The target is a PaaI family thioesterase, with the sequence: MFSEHPDGSVCADYTANHRHQGYTGLLHGGMTSTLLDAAMTHCLFMQGVQALTAELTVRFISPVCTGDKLMVCARLLGQRRGIYLLEAWLTKGQQQTVARATAKFIVPSQDIALAHR

The starting design is an 80-residue minibinder: SNSMRVYELKGKNYVLRAVLKPGVLELELEKDGETILTIKFFFRSLSVEVEVEDGVLRVRFFDKDGNLLEEEEFSKDELN

Folding the sequences together gives this model.
Amino acid sequence: MFSEHPDGSVCADYTANHRHQGYTGLLHGGMTSTLLDAAMTHCLFMQGVQALTAELTVRFISPVCTGDKLMVCARLLGQRRGIYLLEAWLTKGQQQTVARATAKFIVPSQDIALAHR
Amino acid sequence: SNSMRVYELKGKNYVLRAVLKPGVLELELEKDGETILTIKFFFRSLSVEVEVEDGVLRVRFFDKDGNLLEEEEFSKDELN
């Protein structure tokens, strides 16, 4: 469940488990990537924007184990001509960043996301 | 070495390409010769394995102790 902060960022808590690893579509290929993309998608949705991921960059920083208490956050960095730039980050425990992402989202006018499959 | 490995899974309508470089994995989804989705994974102390077998492209991320951290699997059927 995402909460919204005054600066426009959104955050949600999540407990890591093995059933979310490696079993999603092309866009959401693991728990870490899925959480980061979902947070960015929700951030846009809260601002009235329905767009699809066209580029996703994920940086793995520290390992995540089953049972870890995680928090995923995202914020909009900017927009231009139907392209939305976002960032997201995943923390565990004492605010240890375990992964980061940046993404470009675009308003769909073509088949660009396998996340709908 | 100066290792760059390229893996490809081709379906009827889409081509998925994985490019593995030191510290970086790029996934590119192509339709009609145009890249429509790019995903880049940056890693420093992880081991990454990519394989293509029996119409499936599989990516696995391991920590320094050999534990599986993340896995992505893409089937040819998803590219049709």

All structures and binding effects described here are predicted by computation, and none has been measured.

## Positions 39 and 61

What happens when two binder strand residues shrink together, Ile39 to Ala and Phe61 to Leu? The design ranks lower, and the starting sequence remains the template, the best design so far. Ile39 rests against target Leu27 and Leu56, and Phe61 against target Phe60, but the variant cannot be placed reliably. Lost hydrophobic bulk is a likely cause, though neither substitution can be blamed alone.

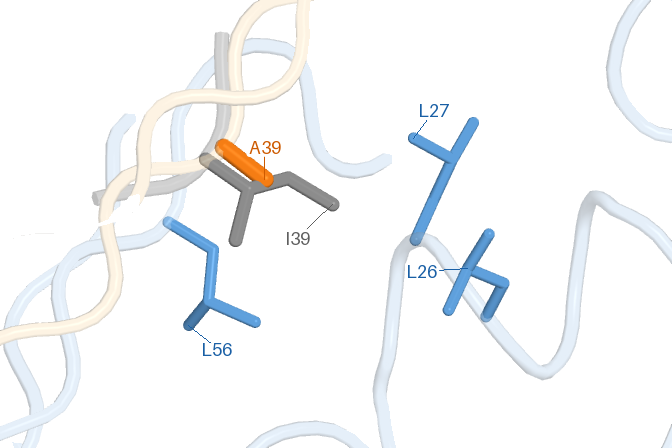
Ile39 to Ala, with the old side chain gray, the new one orange, and target Leu26, Leu27 and Leu56 blue. Only one of the repeated predictions is pictured each time, with dashes for its possible hydrogen bonds; the text follows the consensus of the predictions, so the two can differ.

## Charge at position 70

What does a charge reversal, Glu70 to Lys, do on the binder's seventh strand? Predicted affinity falls sharply. Glu70 hydrogen-bonds to target Thr32 and to the backbone of Met31 and Thr32, at the start of a helix. Exposed backbone NH groups at such sites suit a carboxylate. Lysine cannot accept their hydrogen bonds, which may explain why no dependable binding mode emerges.

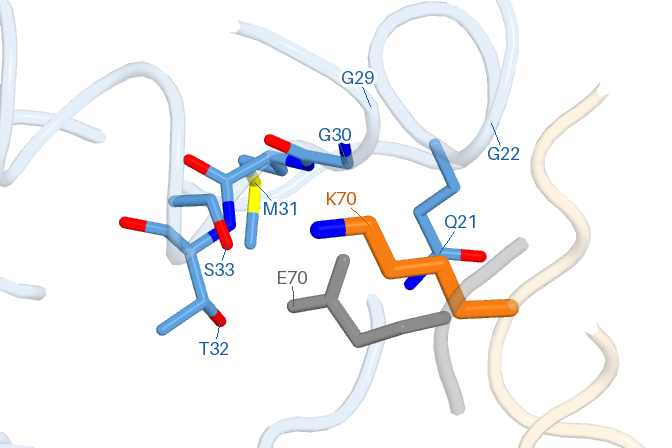
Glu70 to Lys, laid onto the template's pose, near target Gly30, Met31, Thr32 and Ser33.

## The ring at position 74

How does Phe74 to Tyr fare on the same strand? It ranks higher and enters the template. Phenylalanine only grazes target Leu26, whereas tyrosine settles against target Leu27. Binder Phe43 also gains contact with target Phe60, and the backbone of binder Leu69 bonds to target His18. The hydroxyl may help seat the ring along this target loop.

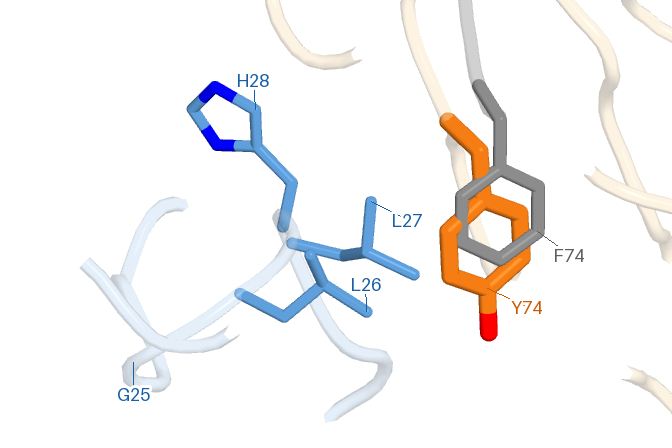
Phe74 to Tyr beside target Gly25, Leu26, Leu27 and His28.

## The loop at position 45

Suppose a binder loop takes on a charge, through Ser45 to Asp? Predicted binding is weaker. Neither residue holds a steady contact with the target, so the effect seems indirect. The new contacts of binder Phe43 and Leu69 disappear, as does one between binder Phe41 and target Ser33.

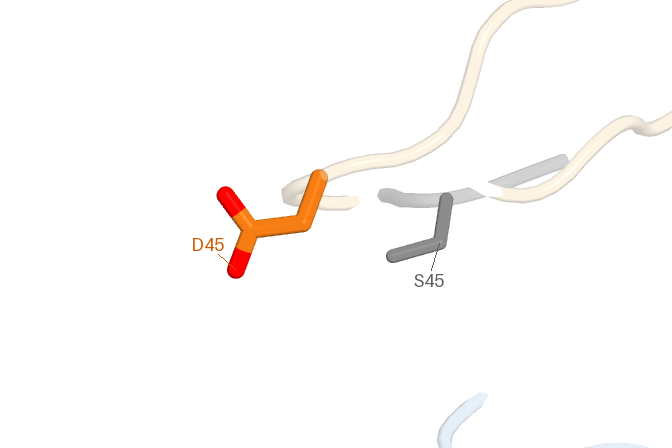
Ser45 to Asp, with no target residue close enough to draw.

## Ring size at position 42

What about a larger ring on the binder's fourth strand, Phe42 to Trp? The calculation strongly disfavors it. Phe42 lies across target Thr57 and Arg59 while its backbone pairs with Val58 and Phe60 of that target strand. With tryptophan, the binder's placement becomes uncertain, perhaps because the indole cannot fit without disturbing the pairing.

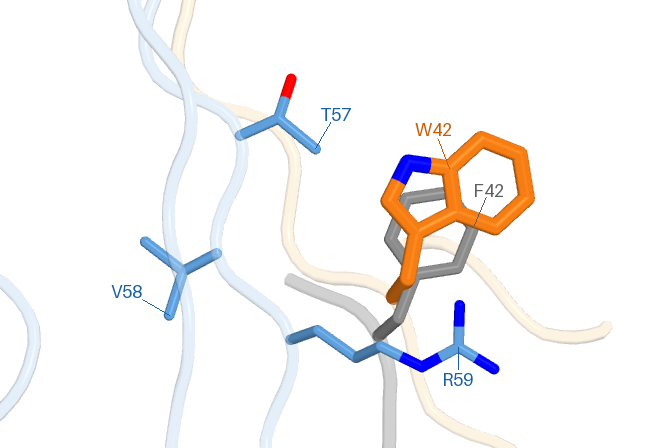
Phe42 to Trp with target Thr57, Val58 and Arg59.

## An amide at position 72

Does neutralizing a seventh-strand acid, Glu72 to Gln, matter? The ranking hardly moves, and the template keeps glutamate. Glu72 touches target Gly29 and hydrogen-bonds to target Ser33 and the Gly30 backbone. Glutamine gives up those bonds but lies against both glycines, which may compensate.

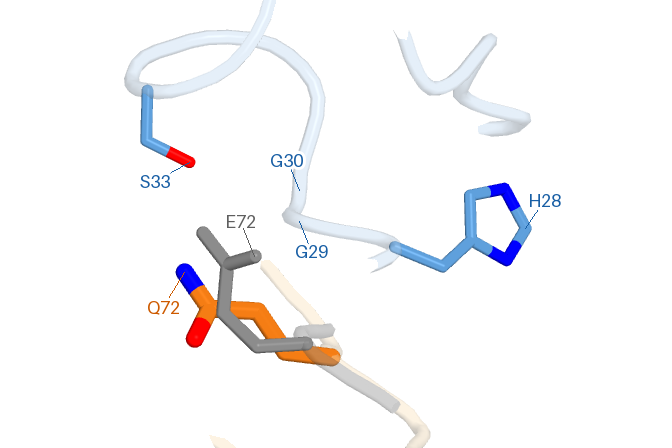
Glu72 to Gln near target His28, Gly29, Gly30 and Ser33.

## Polarity at position 78

And if a binder loop residue turns hydrophobic, Glu78 to Val? Predicted affinity is essentially unchanged, so Glu78 stays. Glutamate skims target Leu26 and His28, while valine makes fuller contact with Leu26. Elsewhere, binder Glu72 gains contact with target Gly30 and binder Phe43 leaves target Phe60, so gains and losses may cancel.

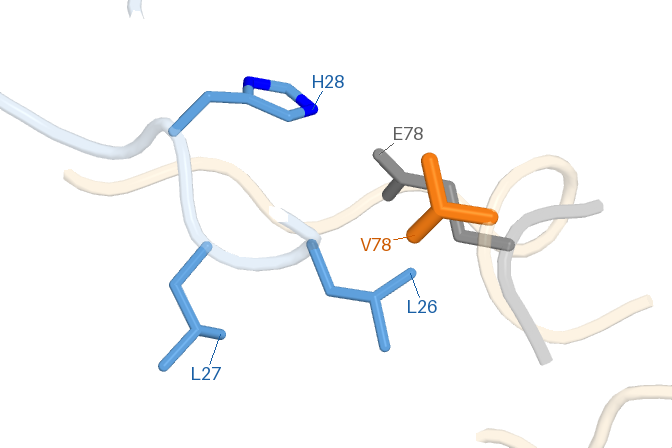
Glu78 to Val beside target Leu26, Leu27 and His28.

## Positions 41 and 77

What comes of pairing Phe41 to Tyr with Asp77 to Glu? The calculation favors the pair, and both join the template. On the fourth strand, either ring at 41 meets target Ser33, Val58 and Phe60, while neither acid at loop position 77 has a lasting contact. A hydroxyl could suit the polar Ser33, but the unchanged contacts neither explain the gain nor show which substitution earns it.

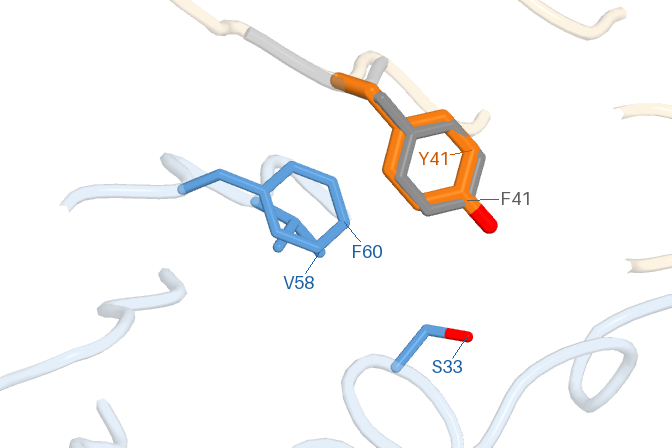
Phe41 to Tyr with target Ser33, Val58 and Phe60.

## Proline at position 40

How does the fourth strand respond to Lys40 to Pro? The design ranks far lower. The backbone of Lys40 hydrogen-bonds with target Leu56 and Val58. Proline keeps no stable contact, and the binder adopts a different pose. Lacking a backbone NH and fitting poorly into sheets, proline probably breaks the strand pairing.

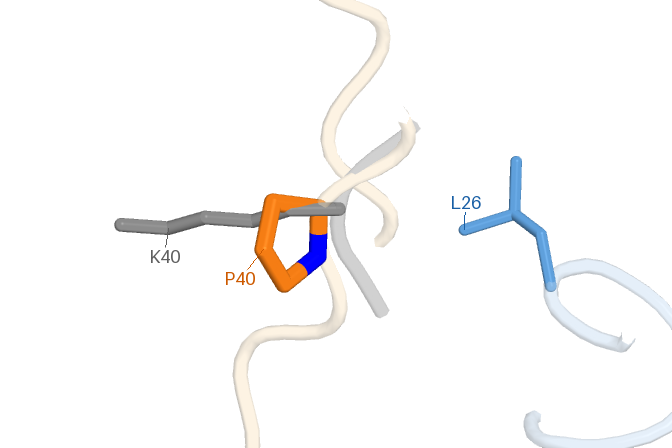
Lys40 to Pro, with the old binder laid onto the variant's pose and target Leu26 drawn.

## Positions 31 and 61

Where do Lys31 to Thr and Phe61 to Gly, on the third and sixth strands, take us? Predicted binding is much weaker. The salt bridge from Lys31 to target Asp111 vanishes, along with the contact of Phe61 with target Phe60. The pose shifts, and binder Leu29 and Leu46 lose target Leu26 and Phe60, respectively. Both designs that remove the Phe61 ring rank lower, but neither isolates its role.

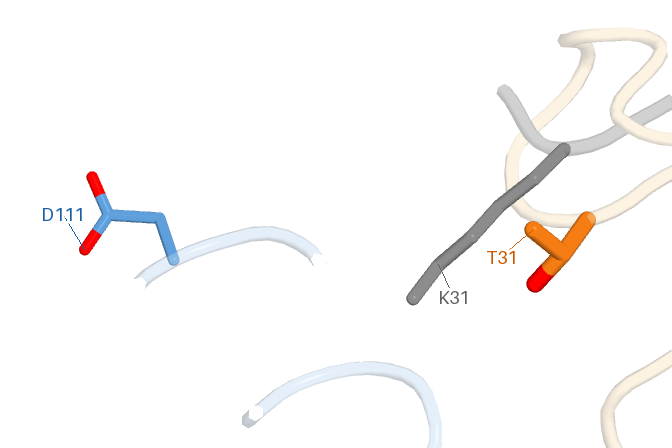
Lys31 to Thr with target Asp111.

## Arginine at position 70

Does Glu70 to Arg behave differently from lysine? It too is heavily disfavored by the calculation. Glutamate's hydrogen bonds to target Met31 and Thr32 give way to a complex with no trustworthy arrangement. Two positive residues now suggest that this helix end needs a hydrogen-bond acceptor.

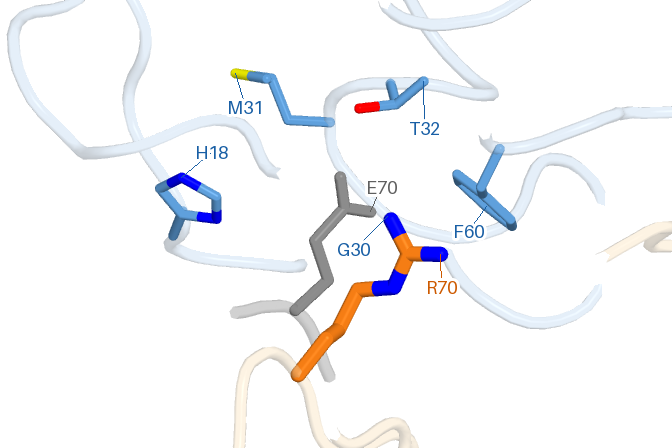
Glu70 to Arg among target His18, Gly30, Met31, Thr32 and Phe60.

## Length at position 78

What if the loop acid is shortened, Glu78 to Asp? The design ranks about level with the template, which is kept. Glutamate here just brushes target Tyr23 and Leu26, and aspartate has no persistent partner. Together with the valine result, this suggests a tolerant position.

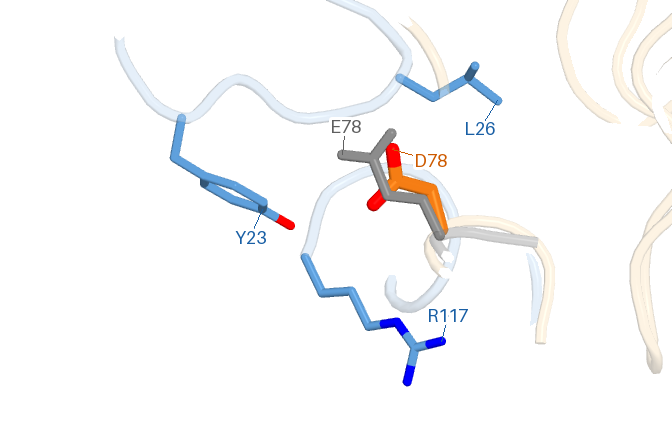
Glu78 to Asp with target Tyr23, Leu26 and Arg117.

## Valine at position 73

What does Glu73 to Val do on the seventh strand? Predicted affinity rises, and Val73 is carried forward. Glutamate makes no steady contact and valine scarcely reaches target His28, while binder Lys40 loses contact with target Thr57. These contacts do not explain the gain, though valine's preference for strands might.

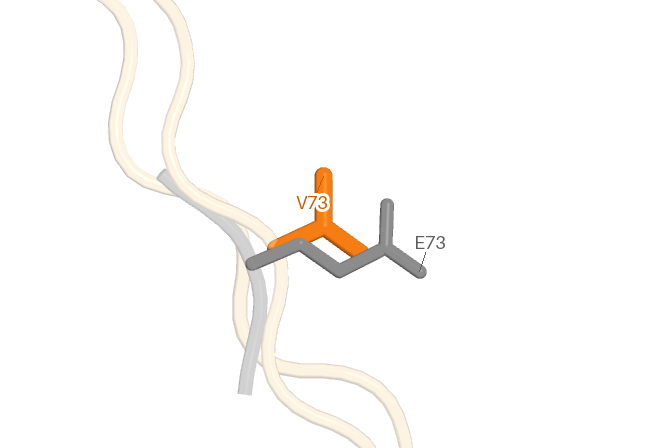
Glu73 to Val, with no target residue near enough to show.

## Asparagine at position 73

How does Val73 to Asn compare? It ranks lower, so valine stays. Both residues only graze target His28, and the drop comes despite a salt bridge gained between binder Lys31 and target Asp111. Asparagine, like glutamate, suits strands less well than valine, which fits an effect on the binder's own structure.

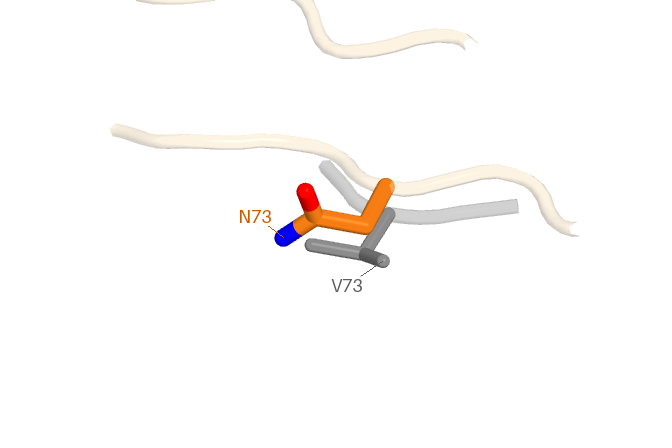
Val73 to Asn, with no target residue within drawing range.

## A ring at position 39

What follows from Ile39 to Tyr on the fourth strand? Predicted binding is stronger, and this design becomes the template. Tyrosine keeps isoleucine's contacts with target Leu27 and Leu56 and adds a hydrogen bond to the Leu27 backbone, so it plausibly satisfies both the oily and polar parts of the site. Binder Lys31 also pairs with target Asp111 and binder Ser45 bonds to the target Ile61 backbone, although binder Phe43 leaves target Phe60.

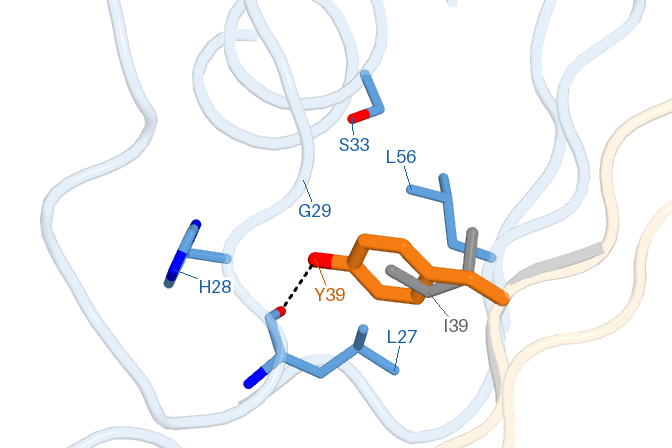
Ile39 to Tyr among target Leu27, His28, Gly29, Ser33 and Leu56.

## A ring at position 46

And a ring in a binder loop, Leu46 to Phe? Predicted affinity falls steeply. Leucine touches both target Phe60 and Pro63, but phenylalanine keeps only Phe60. Binder Tyr41 loses a hydrogen bond to target Ser33, and binder Glu70 its packing against target Met31. The ring may fit poorly, but new bonds also form to target His28, so the contacts only partly explain the drop.

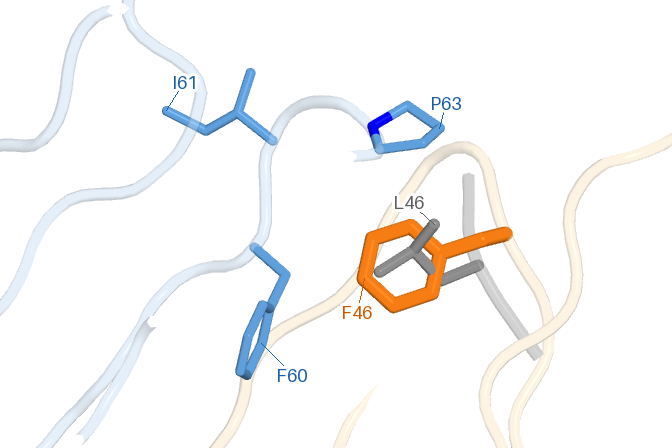
Leu46 to Phe beside target Phe60, Ile61 and Pro63.

## Position 74 revisited

What does the reversal Tyr74 to Phe do in the present template? The design ranks far lower. Tyr74 now lies against target Leu27 and His28 and hydrogen-bonds to the Gly29 backbone. Phenylalanine sits against target Leu26 and Leu27 without that bond, and binder Tyr39 loses its own bond to target Leu27. The hydroxyl appears to hold this part of the interface in register.

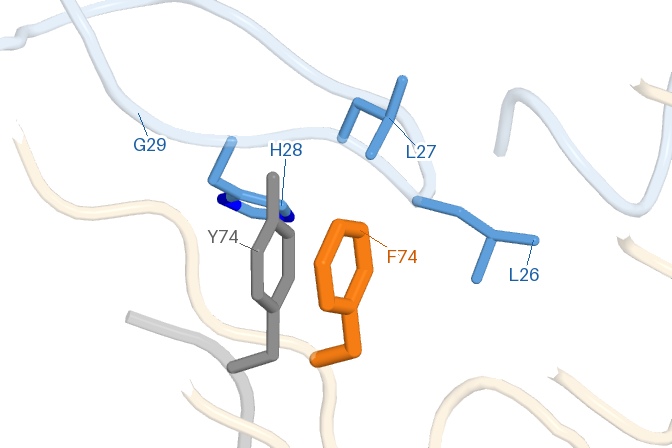
Tyr74 to Phe with target Leu26, Leu27, His28 and Gly29.

## What the target wants

The best design carries Ile39 to Tyr, Phe41 to Tyr, Glu73 to Val, Phe74 to Tyr and Asp77 to Glu. It ranks far higher than the start, and its interface is predicted with confidence.

Its sequence is: SNSMRVYELKGKNYVLRAVLKPGVLELELEKDGETILTYKYFFRSLSVEVEVEDGVLRVRFFDKDGNLLEEEVYSKEELN

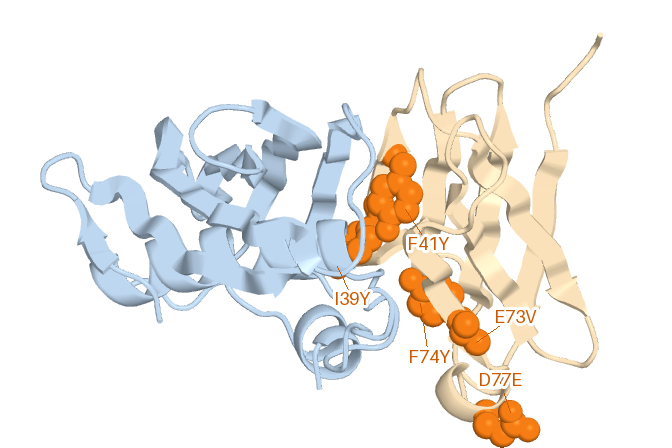
The final complex, with the target pale blue, the binder pale orange, and side chains that differ from the start as orange spheres.

The predictions favor a binder strand whose backbone, at Thr38, Lys40 and Phe42, pairs with the target strand from Ala54 to Phe60. Around target Phe60, the favored design places an aromatic ring at binder position 41, leucine at 46 and phenylalanine at 61.

Along the target loop from Leu27 to Gly29, the calculation prefers tyrosines at binder positions 39 and 74, each combining packing with a hydrogen bond to the target backbone. It also favors glutamate at 70, facing the helix start at target Met31 and Thr32, and the strand-forming valine at 73. Binder positions 72 and 78 tolerate the substitutions tried.

The predictions argue against a positive charge at binder position 70, proline at 40, tryptophan at 42, aspartate at 45 and phenylalanine at 46 or 74. They also suggest caution in shrinking Phe61, although that evidence comes only from paired substitutions.